Editing a minibinder against a protein tyrosine phosphatase

The target is a protein tyrosine phosphatase.

Target sequence: MRRHIPFERLHNFRDLGGYPTADGGTVRWETLYRSDSLAKLADAGPTDLERFRSLGVATVIDLRYPWEIAAKGRLPETEDVSWHNLSVEHRPYDQEAIDPALDPWRYLADRFAEVAEDGAVELRTALEVIAAADGPLVFHCASGKDRTGLLAALVLALLGVPDEEILADFALTELATERLIADWRAAHPGREPRWPGYGRAPADIMRLFLADLRARYGSVDAYVTGHVGLDPSVVTTLRSRLVDAPEAVSEK

Starting binder: LDPNLTFSDLSKLRDKYFGRVKKLRAKIEELERTGGDPAKLAEYKAQAAANLAMVDAIHKQQFELQQ

Every structure and binding outcome here comes from computation rather than experiment.

1. The starting binder is the first reference, the design to beat. R25N edits its first helix, where R25 touches target V121 and forms a salt bridge with E122. Compared with the reference, the edit produces far looser predicted binding. N25 still touches V121, but the bridge is gone, and binder D56 and Q67 lose contacts elsewhere. The charge pair may help seat the whole binder.

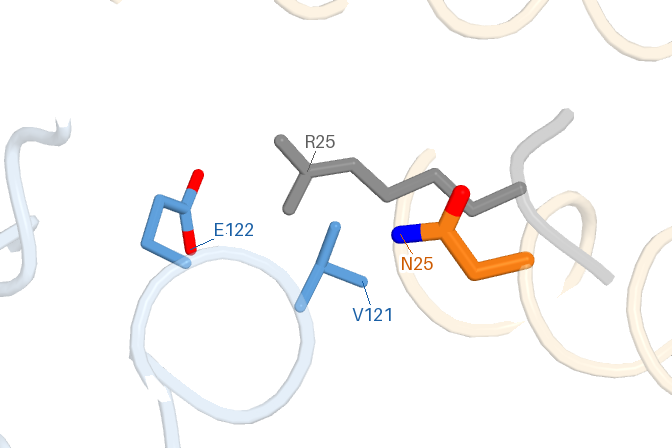
R25N near target V121 and E122, with the old side chain gray, the new one orange and target residues blue. Each close-up shows one of several predicted models, with close polar atoms joined by dashes; some don't hold up in repeat predictions, and the text doesn't count them.

2. D56Y changes a second-helix aspartate that rests against target P66 and W67 and hydrogen-bonds to the W67 backbone. With it in place, the binder is predicted to underperform the reference. Y56 meets target Y65, P66 and S87 but leaves W67, suggesting that added bulk cannot replace the hydrogen bond.

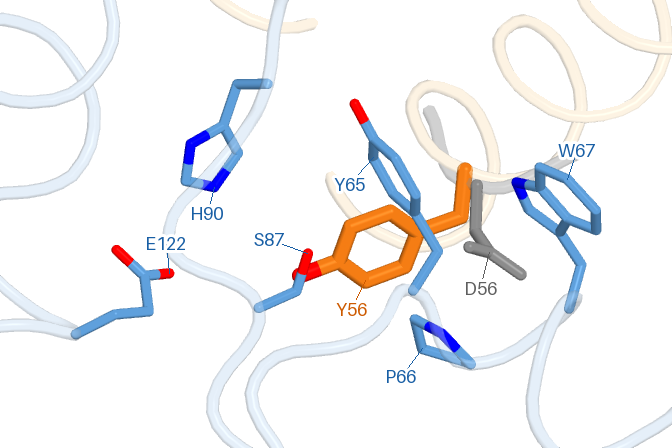
D56Y among target Y65, P66, W67, S87, H90 and E122.

3. F7M replaces a first-helix ring lying against target Y93 and D94, while D56N alters the aspartate beside target P66 and W67. Introduce both and the result is a decline in predicted binding. M7 finds no lasting contact, and N56 keeps only P66. Either loss could be responsible.

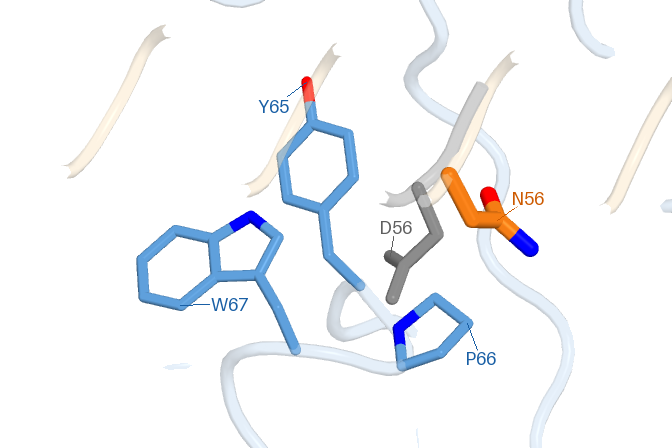
D56N beside target Y65, P66 and W67.

4. F7M is now paired with R25V, changing the contacts with target Y93 and D94 and with V121 and E122. With these edits, predicted affinity falls steeply. The binder cannot be placed reliably, so its contacts are unknown. Valine cannot form a salt bridge, although the pair does not isolate that effect.

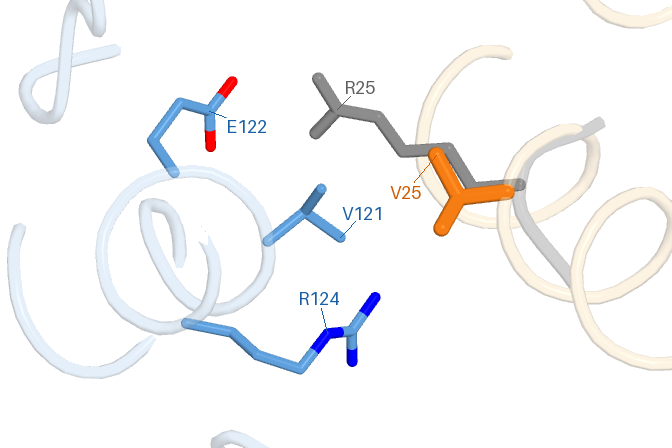
R25V, overlaid on the reference pose, near target V121, E122 and R124.

5. F7L changes the ring beside target Y93 and D94, and F18Y adds a hydroxyl to a first-helix ring touching target H90 and D118. Together they produce much looser predicted binding than the reference. No dependable binding position emerges, and neither edit can be singled out.

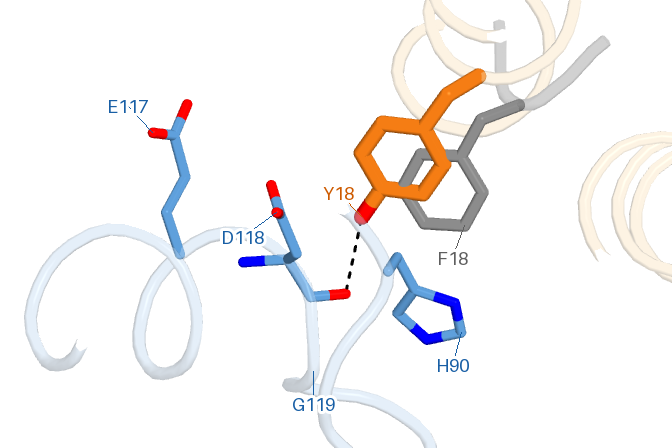
F18Y near target H90, E117, D118 and G119.

6. F7W enlarges the ring against target Y93 and D94, while F18E puts an acid in place of the ring against H90 and D118. The binder is predicted to fall far short of the reference. Its placement is uncertain. Repulsion between E18 and target D118 is plausible, but the two edits cannot be separated.

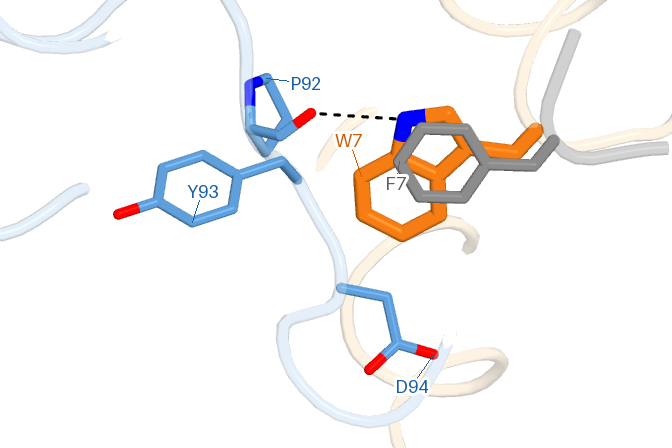
F7W beside target P92, Y93 and D94.

7. F18R replaces the ring touching target H90 and D118, and K60E reverses the charge of a second-helix lysine lying on target W67. Introducing them brings a large decline in predicted binding. The model settles on no trustworthy arrangement, so it cannot show whether R18 pairs with D118 or which edit does the harm.

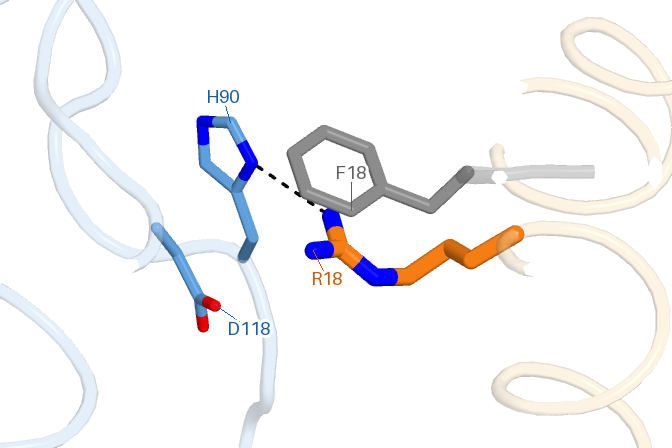
F18R near target H90 and D118.

8. S11D puts an acid at a first-helix position that has no consistent target contact. With it introduced, predicted affinity holds about steady. Binder D11 and D15 both gain salt bridges to target R91, but binder R14 sits close to that like charge, and binder Q66 loses its contact with target D94. Gains and costs may cancel, and the reference stays unchanged.

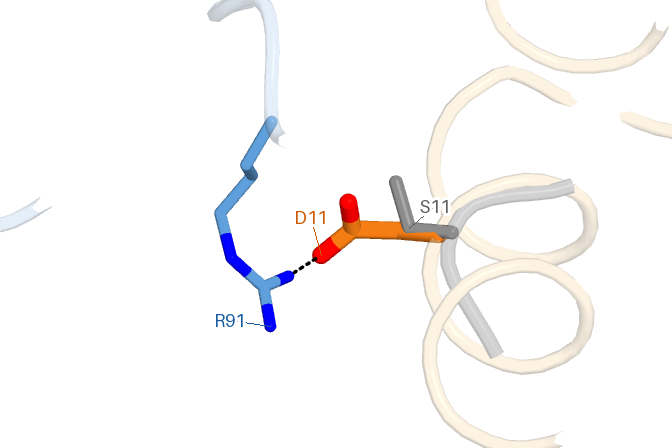
S11D beside target R91.

9. F7L and F63I replace rings with branched aliphatic side chains, at target Y93 and D94 and at target W67 respectively. Against the reference, they produce far looser predicted binding. The complex is too uncertain to interpret, though both edits remove flat surfaces that could suit aromatic partners.

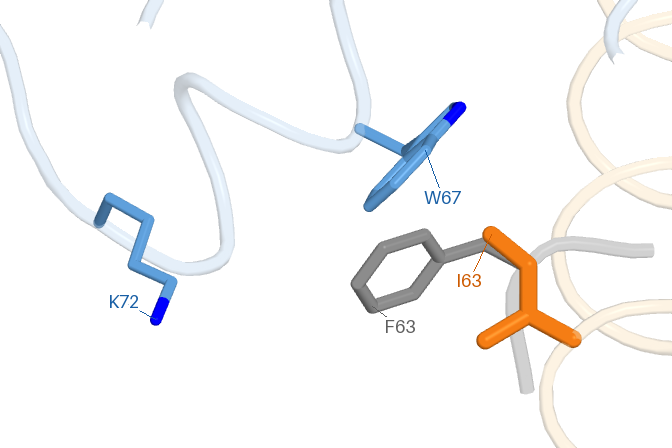
F63I near target W67 and K72.

10. R25V alone replaces the arginine that touches target V121 and pairs with E122. The binder is predicted to underperform the reference badly, and no reliable placement is found. This edit is therefore enough to account for trial 4. Polar asparagine and nonpolar valine both fare poorly, pointing to a need for arginine's reach and charge.

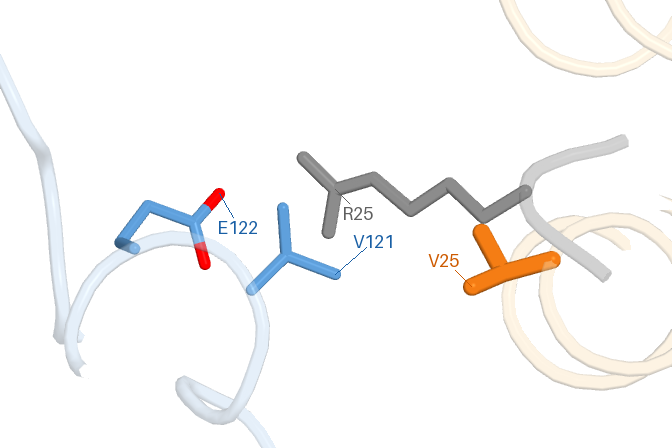
R25V beside target V121 and E122.

11. F7L at target Y93 and D94 is combined with K60M, which removes the charge from the side chain against target W67. The result is a sharp decline in predicted binding. M60 still touches W67, but L7 has no stable contact, and binder R14, D56 and Q67 lose interactions. The missing ring is a suspect, though K60M may contribute.

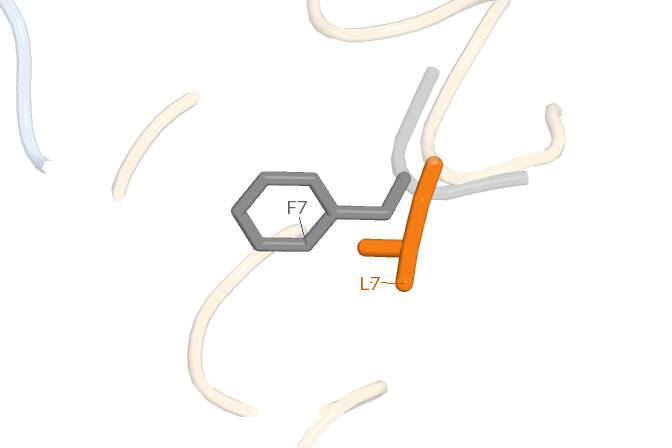
F7L, with the reference overlaid on the new pose and no target residue near enough to draw.

12. F18S removes the ring against target H90 and D118. Q67Y changes the binder's last residue, which hydrogen-bonds to target H188 and, through a backbone bond, to R191. With both introduced, predicted affinity drops greatly. The binder's position is unresolved, leaving lost packing and altered hydrogen bonding as possible causes.

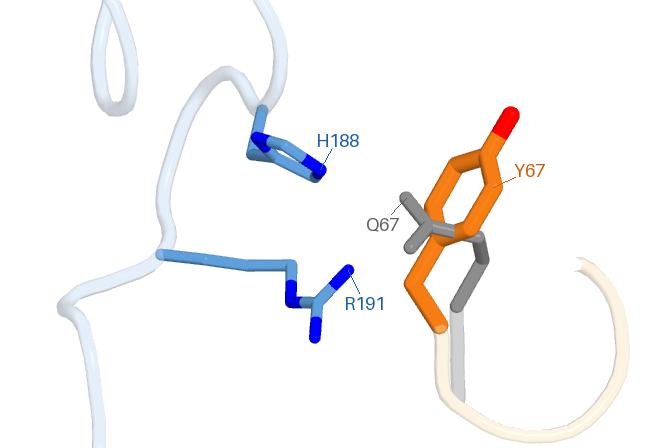
Q67Y, overlaid on the reference pose, near target H188 and R191.

13. D56S shortens the side chain at target P66 and W67. H59D replaces a second-helix histidine that nestles against target Y65, H90 and P92 and hydrogen-bonds to the H90 backbone. The pair produces much looser predicted binding, with no credible placement. A charge among these rings may be costly, but D56S could also be responsible.

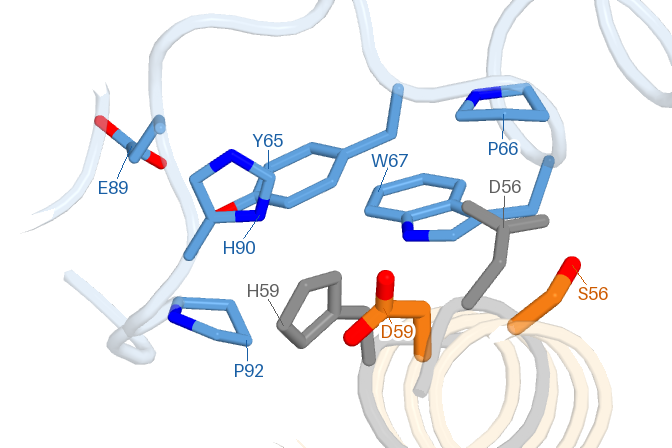
H59D and D56S among target Y65, P66, W67, E89, H90 and P92.

14. H59F puts a larger, nonpolar ring in place of the histidine against target Y65, H90 and P92. The binder is predicted to trail the reference by a wide margin. F59 keeps those neighbors but loses the hydrogen bond, so it probably takes up room without any polar compensation.

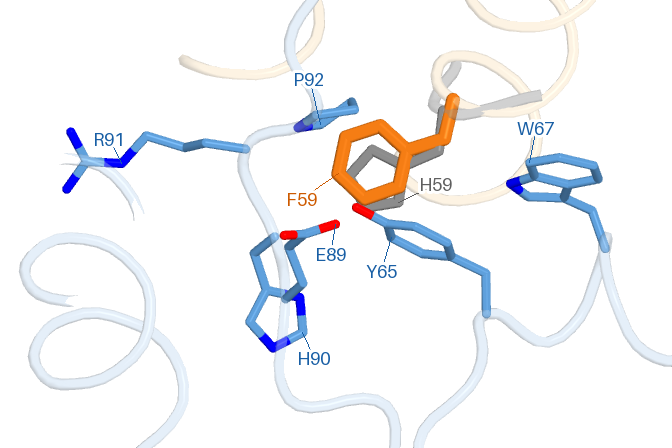
H59F among target Y65, W67, E89, H90, R91 and P92.

15. F7W enlarges the ring at target Y93 and D94. Q66N shortens a second-helix glutamine that touches target D94 and hydrogen-bonds to the Y93 backbone. Introduce both and predicted binding improves. W7 extends its contacts to target P92, while N66 only grazes Y93, D94, E96 and R194, and binder R14 loses its hydrogen bond to target H90. The broader ring is a plausible source of the gain, but neither edit is tested alone. Both are carried into the new reference.

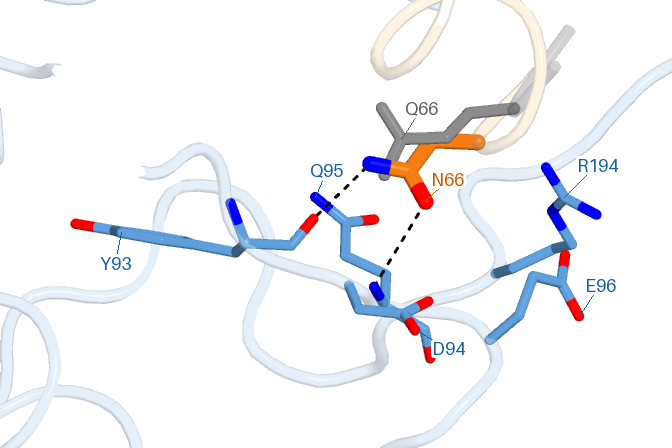
Q66N near target Y93, D94, Q95, E96 and R194.

16. H59A trims the histidine against target Y65, H90 and P92 to a methyl group, giving up its hydrogen bond. Predicted affinity rises above that of the new reference. A59 still touches Y65 and P92, binder V55 now reaches target H90, and binder R14 lies near target R91. A small side chain apparently lets the helix settle more snugly, which also fits the result with phenylalanine. H59A joins the reference.

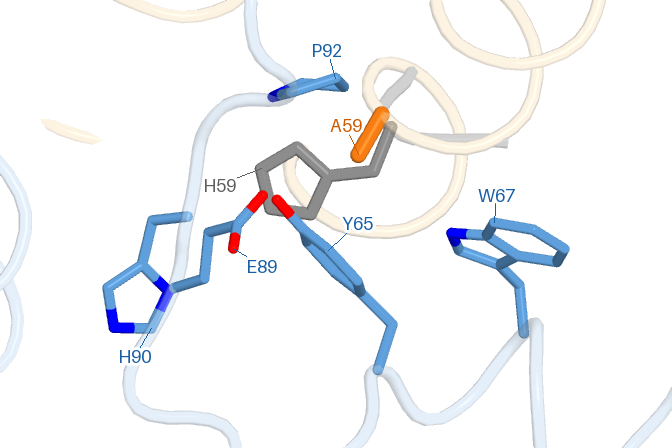
H59A among target Y65, W67, E89, H90 and P92.

17. A59M lengthens the side chain touching target Y65 and P92. Compared with the reference, it produces looser predicted binding. M59 adds contacts with target H90 and R91, but binder V55 loses H90. Bulk here again seems to hinder the fit of the helix, and alanine is retained.

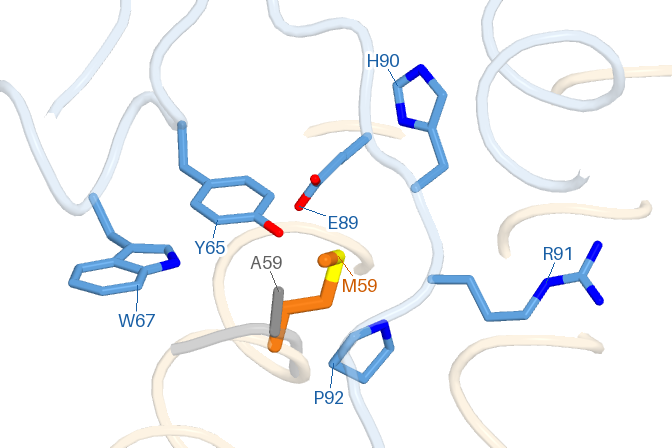
A59M among target Y65, W67, E89, H90, R91 and P92.

The best design carries F7W, H59A and Q66N. It is predicted to bind far better than the starting binder, and its interface is modelled with confidence.

Final binder: LDPNLTWSDLSKLRDKYFGRVKKLRAKIEELERTGGDPAKLAEYKAQAAANLAMVDAIAKQQFELNQ

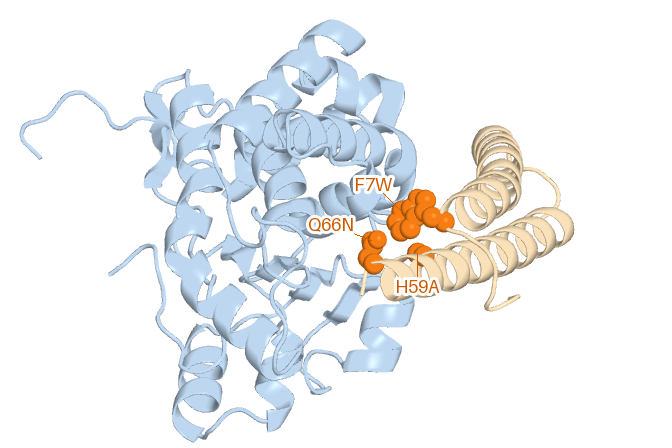
The final complex, with the target pale blue, the binder pale orange and the changed side chains as orange spheres.

On the binder's first helix, the predictions favor a large aromatic at position 7, where tryptophan covers target P92, Y93 and D94 and hydrogen-bonds to D94. They favor keeping F18 against target H90 and D118, although it is only ever changed alongside other edits. Position 25 calls for a long, positive side chain to reach target E122. Binder R14, D15 and E29 add salt bridges to target D118, R91 and R124 respectively, and R14 hydrogen-bonds to the H90 backbone in the final model.

On the second helix, the predictions favor aspartate at 56 for the target W67 backbone, and alanine at 59, leaving room for binder V55 to meet target H90. Binder K60 and F63 lie against target W67, Q62 touches P92, and N66 and the terminal Q67 hydrogen-bond to the target's Y93 backbone and to H188 and R191 respectively.

The predictions argue against short, neutral residues at 25, bulk at 56 or 59 and, less directly, aliphatic replacements at 7. An extra salt bridge or a wider set of contacts does not by itself improve predicted binding.